User: The target is a response regulator receiver domain-containing protein from an unclassified Mucilaginibacter. Where does my 63-residue minibinder sit on it?

Target sequence: METIMVQEADAATLDVVTTALQMEGYRVCSLTDTNENALEMIRRYHPKLVLLDCWLRHHSDKQISHWIKSHFPRLPVIALSSDKQIDQEYHKLGFDGYLKKPFDMEVLYRVTQTYLHRRRKRHPMAEPA

Starting binder sequence: DIPEKEALYQRFVKIRKNQLAFIEKYGPNAKYGGGESAELTLEQLELGVSTAYRRLMKAKAAQ

Computed backbone of the complex, before any changes:
């Protein structure tokens, strides 16, 4: 059972995203803030994918994505954002991809599978995934 | 399974109901905890409810 970490400041959105991923059979560890607890949670729960709430003008989200990538360079980190420019900005902010809010849950599932499959393909001992 | 999908669908419906109550009390532009506007969150929840319902109905039809 693969673990996904989700950080989202909006508790209702966090609940829906968590529930949607659980419906697909994932274990979810969830956070409402972006402080240094995120790195501790990654070390403890070994998630295979991280979804982070991202505000282009809120530098704390930008900083934690860079921190995650520096400590866990192979761990995919996806931005959740309502910002119109996220499609142009996500890579420079340290994210591997993005989901523009509001997003369809089927898009969430496809992105999740893409980045979980992408991680397995990069592992030299991974079998057909 | 069907009971699990039903329970998750009902959970999404409950989250949406709570968000509608929040909007009624504080308005659609209110922000909870520095997050998205209440209206954007409702749009997100509506998409969640729609998917949960569709998946539940598909599972029932496949039995």
């Amino acid at each position: 059972m693969e673990t996904i970490m989700v950080q989202e400041a909006d508790a209702a959105t966090l609940d829906v995203v968590t529930t949607a991923l659980q419906m697909e059979g994932y274990r979810v560890c969830s956070l409402t803030d972006t402080n240094e607890n995120a790195l501790e949670m990654i070390r403890r729960y070994h998630p295979k994918l991280v979804l982070l709430d991202c505000w282009l003008r809120h530098h704390s989200d930008k900083q934690i994505s860079h921190w995650i990538k520096s400590h866990f360079p192979r761990l995919p980190v996806i931005a959740l954002s309502s910002d119109k420019q996220i499609d142009q900005e996500y890579h420079k902010l340290g994210f591997d991809g993005y989901l523009k809010k509001p997003f369809d849950m089927e898009v969430l599932y496809r992105v999740t599978q893409t980045y979980l499959h992408r991680r397995r393909k990069r592992h030299p001992m991974a079998e057909p995934a | 399974d069907i009971p699990e999908k039903e329970a998750l669908y009902q959970r999404f419906v409950k989250i949406r109901k709570n968000q509608l109550a929040f909007i009624e009390k504080y308005g659609p532009n209110a922000k909870y905890g520095g997050g998205e506007s209440a209206e954007l969150t409702l749009e997100q929840l509506e998409l969640g409810v729609s998917t949960a319902y569709r998946r539940l109905m598909k599972a029932k039809a496949a039995q």

Advisor: Two binder helices and a loop cover a largely nonpolar site, formed by the target's helical V16, T19, A20 and M23 and its loop residues P102 and F103. Charged target residues, including D10, E24, K101 and E106, line the edges. All structures and effects on binding here are computed predictions, not laboratory measurements.

User: Taking the starting binder as the baseline, what does the substitution L8Y do?

Advisor: The modelled interface deteriorates sharply. Leucine, in the first helix, rests against the target's T19 and M23. The tyrosine candidate has no reliable placement, so its contacts cannot explain why.

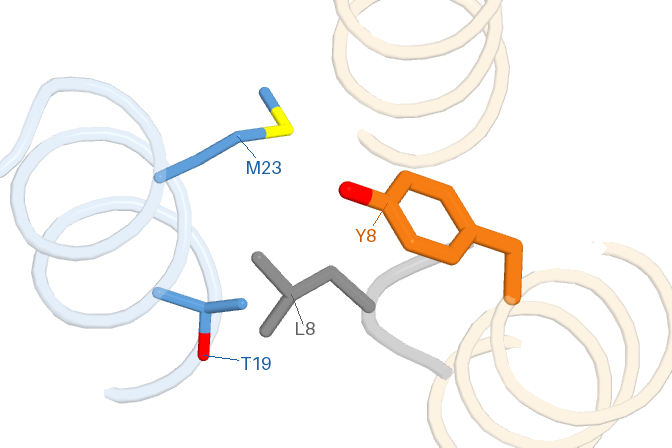
L8Y overlaid on the baseline pose, with the old side chain gray, the new one orange, and target T19 and M23 blue. The close-ups each come from a single predicted structure, whose polar contacts are dashed; the discussion ignores those that don't recur across predictions.

User: What about Y32L, in the binder's loop?

Advisor: It is predicted to weaken binding greatly. Tyrosine only grazes the target's A11, which hardly explains why leucine leaves the binder's position uncertain.

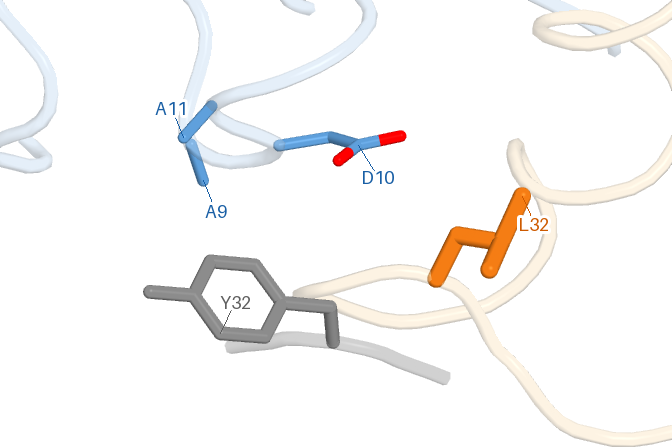
Y32L beside target A9, D10 and A11.

User: And G34L, in the same loop?

Advisor: The modelled interface deteriorates severely. Glycine just brushes the target's W55, and with leucine no dependable binding arrangement emerges.

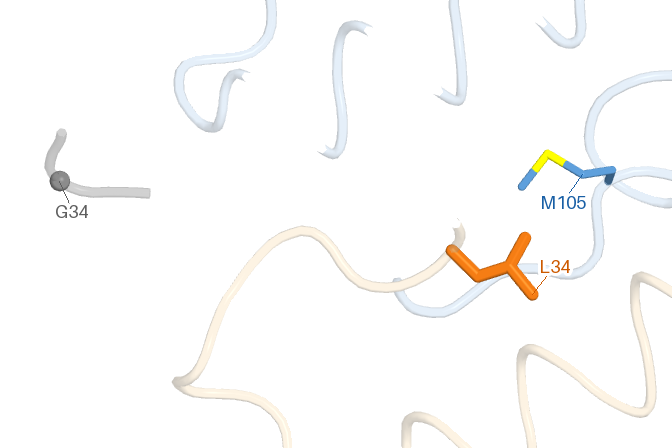
G34L overlaid on the baseline pose, with target M105.

User: How does E36F fare?

Advisor: Binding is predicted to weaken. This loop glutamate sits near the target's like-charged D53, but forms a salt bridge with its K101 and a hydrogen bond to its S82. Phenylalanine touches target D10, D53, W55 and K101, yet that packing apparently cannot replace the polar bonds.

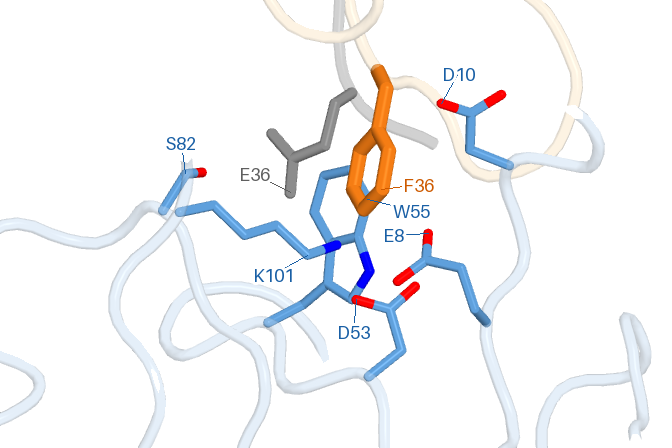
E36F among target E8, D10, D53, W55, S82 and K101.

User: What happens with L47R, in the second helix?

Advisor: Predicted binding is about the same. Leucine lies across the target's P102, F103 and D104. Arginine hydrogen-bonds to the P102 backbone and pairs with D104, perhaps offsetting lost nonpolar packing. The baseline keeps leucine.

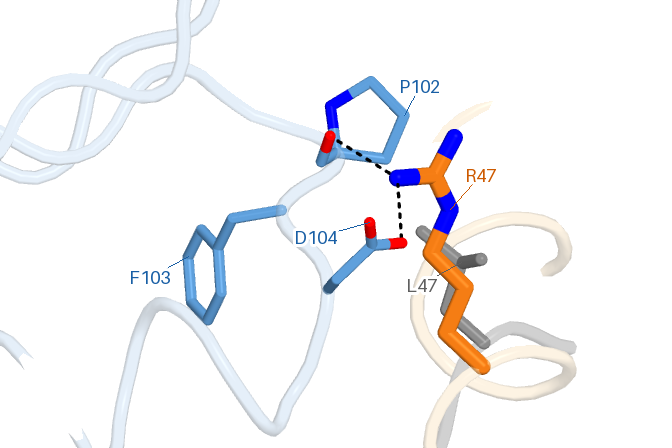
L47R against target P102, F103 and D104.

User: What does Y32G do?

Advisor: The modelled interface deteriorates greatly. As with leucine here, replacing the ring that skims the target's A11 leaves no trustworthy pose to interpret.

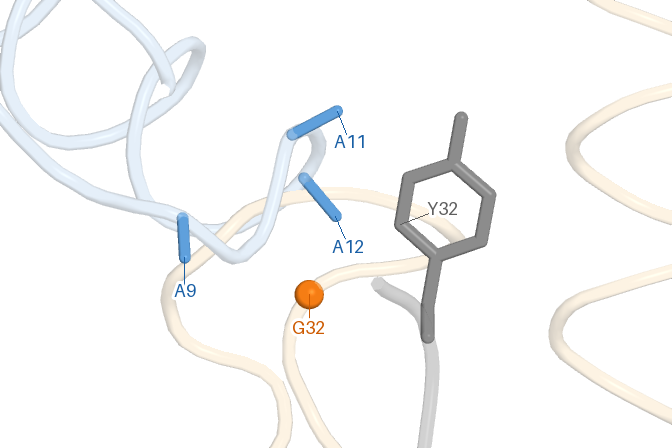
Y32G overlaid on the baseline pose, with target A9, A11 and A12.

User: And G34F?

Advisor: The modelled interface is essentially unchanged, so glycine stays. Both residues only brush the target's W55. Since phenylalanine is tolerated, bulk alone cannot explain the result with leucine.

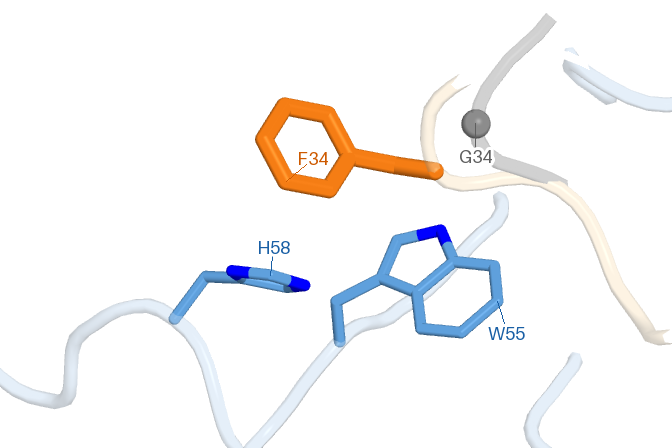
G34F near target W55 and H58.

User: What about T41V, in the second helix?

Advisor: It is predicted to strengthen binding, and this candidate becomes the baseline. Threonine hydrogen-bonds to the target's D10, while valine keeps only the packing there, and binder L40 loses contact with target P102. Valine is similar in shape but less polar and somewhat better suited to a helix, which may outweigh the lost bond.

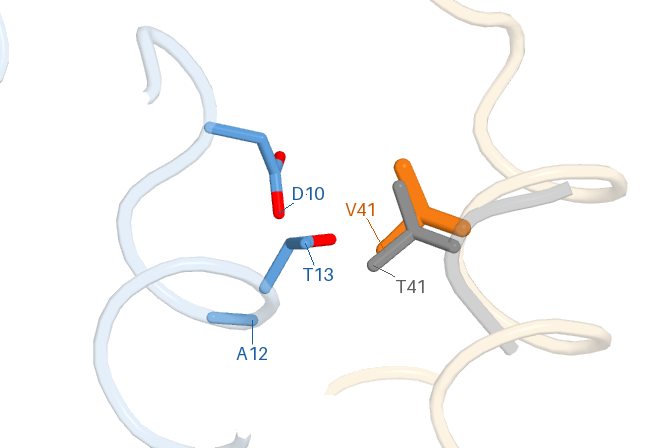
T41V beside target D10, A12 and T13.

User: How does L8Y fare on this baseline?

Advisor: The modelled interface improves, and Y8 is carried forward. Where leucine touches the target's T19 and M23, tyrosine lies against Q22 and M23 and hydrogen-bonds to the Q22 backbone. Binder R11 gains a bond to Q22 but loses its salt bridge with target D15, while binder F12 reaches M23 and binder Y32 meets target D10. Only V41 separates this from the earlier L8Y candidate, so the effect depends on the surrounding sequence.

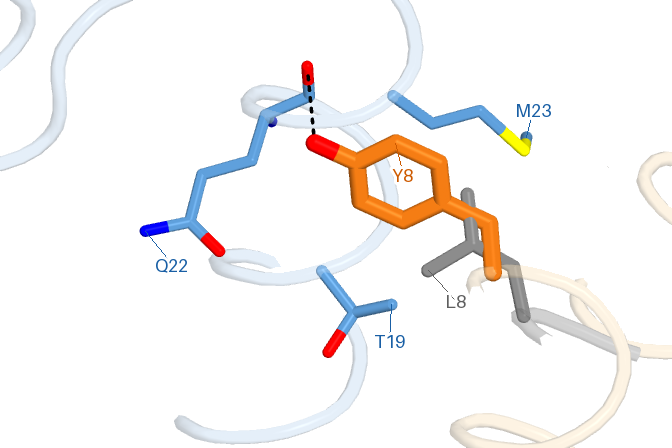
L8Y with target T19, Q22 and M23.

User: What does Y8H do?

Advisor: Predicted binding weakens sharply. Histidine still touches the target's M23 but loses both the packing and the hydrogen bond at Q22. Its smaller, more polar ring probably covers this patch poorly.

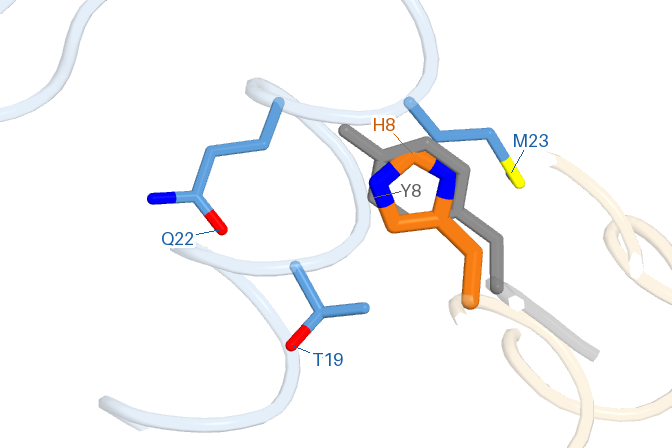
Y8H with target T19, Q22 and M23.

User: And I15W, further along the first helix?

Advisor: The modelled interface deteriorates. Isoleucine contacts the target's D15, and tryptophan extends onto V16 and T19 as well. However, binder R11 loses its hold on T19, and binder Y8 its bond to target Q22, suggesting that the large ring crowds its neighbours.

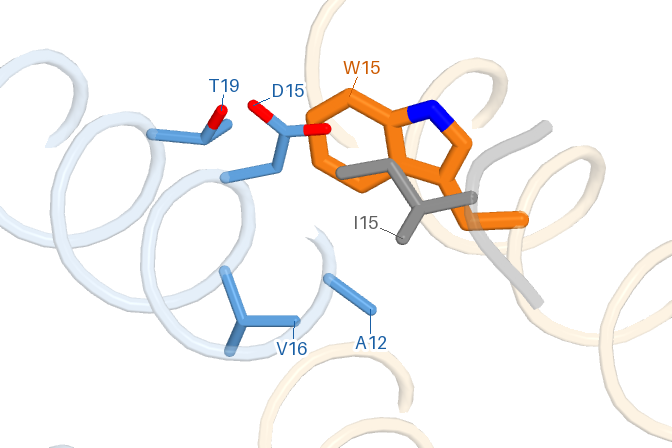
I15W against target A12, D15, V16 and T19.

User: What does Y32G do with V41 and Y8 present?

Advisor: It is predicted to strengthen binding, and G32 joins the baseline. Tyrosine here leans on the target's D10, which glycine scarcely reaches. Binder L45 regains target A12, and binder E36 packs against target S82, though it also nears the like-charged E8. A more flexible loop may settle better once other positions hold the binder in place, which could explain the opposite result in the starting sequence.

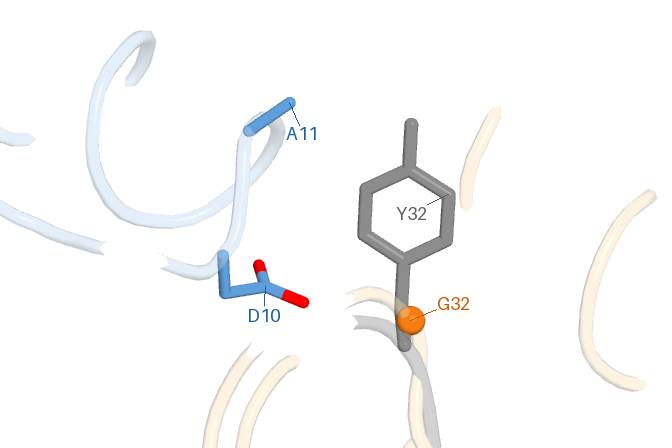
Y32G near target D10 and A11.

User: What about M57Q?

Advisor: Predicted binding holds steady, and methionine stays. Neither side chain makes lasting contact with the target from this second-helix position.

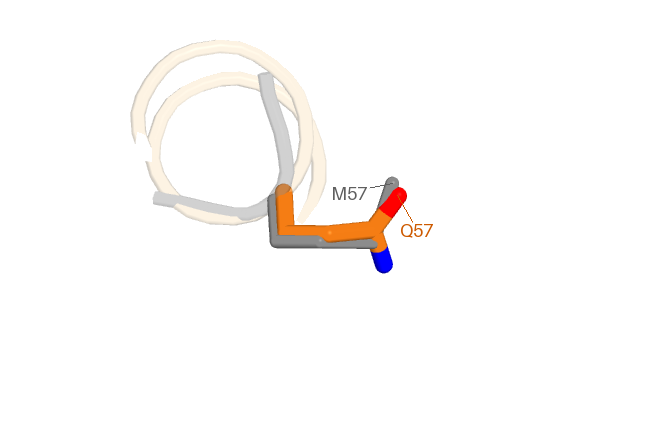
M57Q, with no target residue close enough to draw.

User: And Q44T?

Advisor: The modelled interface fares about the same. Glutamine, in the second helix, contacts the target's P102 and F103 and hydrogen-bonds to the F103 backbone. The shorter threonine retains only the F103 packing, so that bond seems dispensable. The baseline keeps glutamine.

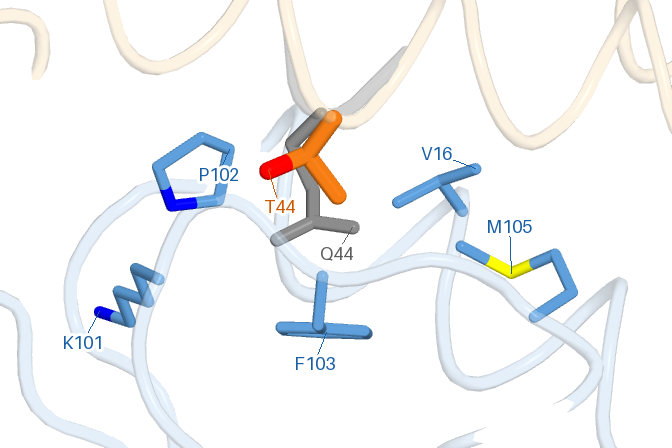
Q44T among target V16, K101, P102, F103 and M105.

User: How does R11D fare?

Advisor: There is little change in predicted binding, and arginine remains. It hydrogen-bonds from the first helix to the target's T19 and Q22, whereas aspartate hardly reaches T19. Those bonds may add little, since water can satisfy the same groups.

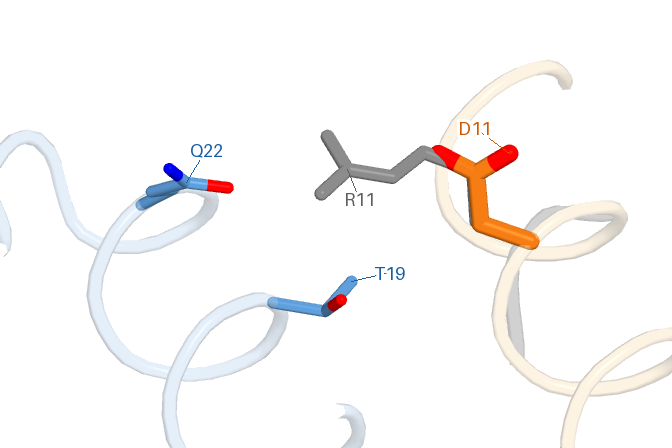
R11D beside target T19 and Q22.

User: What happens with R55M?

Advisor: This substitution is predicted to weaken binding. Arginine, late in the second helix, forms salt bridges with the target's E24 and E106 and rests on its Y109. Methionine trades all three for contact with target M23, suggesting that this acidic edge prefers a positive charge.

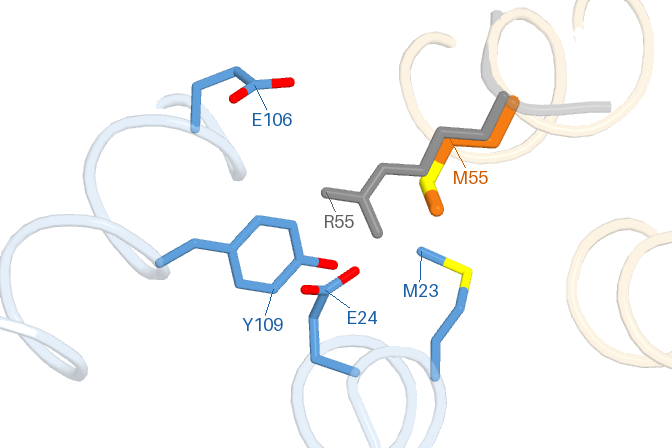
R55M with target M23, E24, E106 and Y109.

User: And L45F?

Advisor: The modelled interface deteriorates severely. Leucine, in the second helix, fits against the target's A12 and V16. Phenylalanine keeps both and adds T13, but binder V41 loses target D10. The ring may be too bulky for the chains to sit closely.

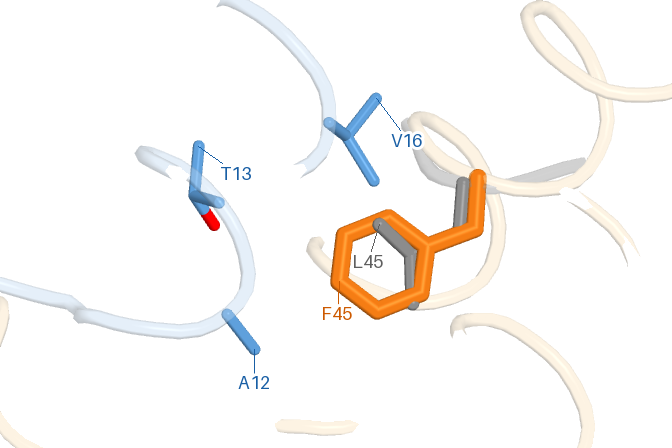
L45F against target A12, T13 and V16.

User: What does L40M do?

Advisor: Predicted binding stays level, so leucine is retained. It contacts the target's P102 from the second helix, and the similarly nonpolar methionine adds K101 without evident benefit.

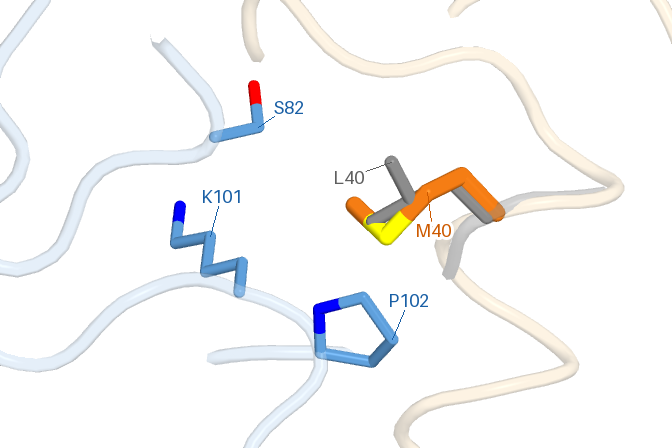
L40M near target S82, K101 and P102.

User: What about Y8F?

Advisor: The modelled interface is comparable, and tyrosine stays. Phenylalanine loses the hydrogen bond to the target's Q22 backbone but preserves the baseline's packing on T19, Q22 and M23. Together with the histidine result, this suggests that the six-membered ring matters more than the hydroxyl.

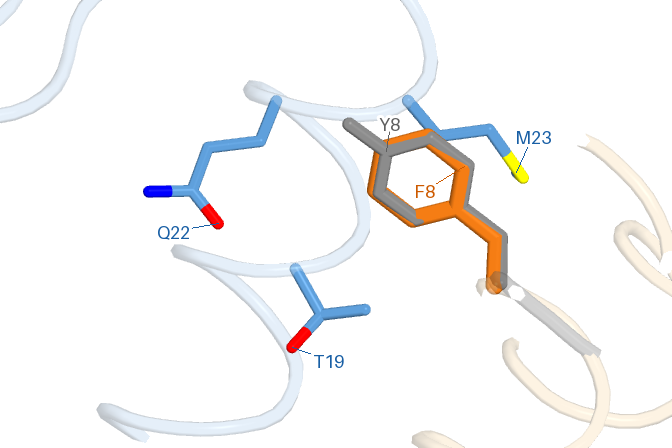
Y8F with target T19, Q22 and M23.

User: Which candidate is best overall?

Advisor: The one combining T41V, L8Y and Y32G, which is predicted to bind far better than the starting binder.

Its sequence is: DIPEKEAYYQRFVKIRKNQLAFIEKYGPNAKGGGGESAELVLEQLELGVSTAYRRLMKAKAAQ

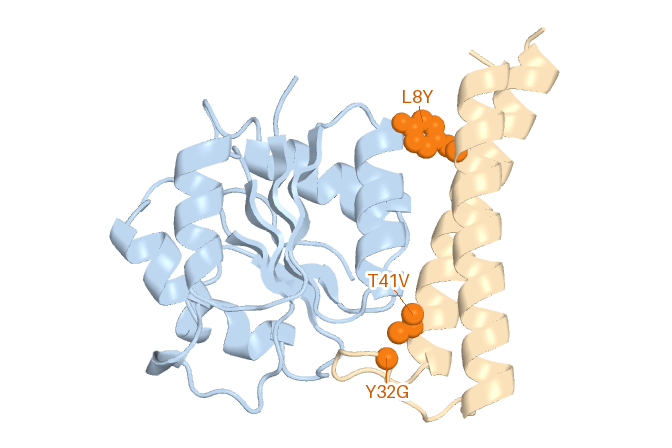
The final complex, with the target pale blue, the binder pale orange, and side chains that differ from the start as orange spheres.

User: What does this target want from a binder?

Advisor: The predictions favor closely fitted nonpolar packing, flanked by complementary charges. On the target's helix from A12 to M23, that means binder F12, medium-sized aliphatic residues at 15 and 45, and tyrosine or phenylalanine at 8, alongside valine at 41 against target D10. Binder residues 40, 44 and 47 cover the target's P102 and F103 loop and tolerate some variation, as do positions 11 and 57 elsewhere.

At the edges, they favor glutamate at binder position 36 for the target's K101 and S82, and arginine at 55 for its E24 and E106. Glycine at binder position 32 is favored with V41 and Y8 present, but strongly disfavored in the starting sequence.

In the binder, the predictions argue against histidine at 8, large rings at 15 or 45, nonpolar replacements at 36 or 55 and, at least in the starting sequence, leucine at 32 or 34.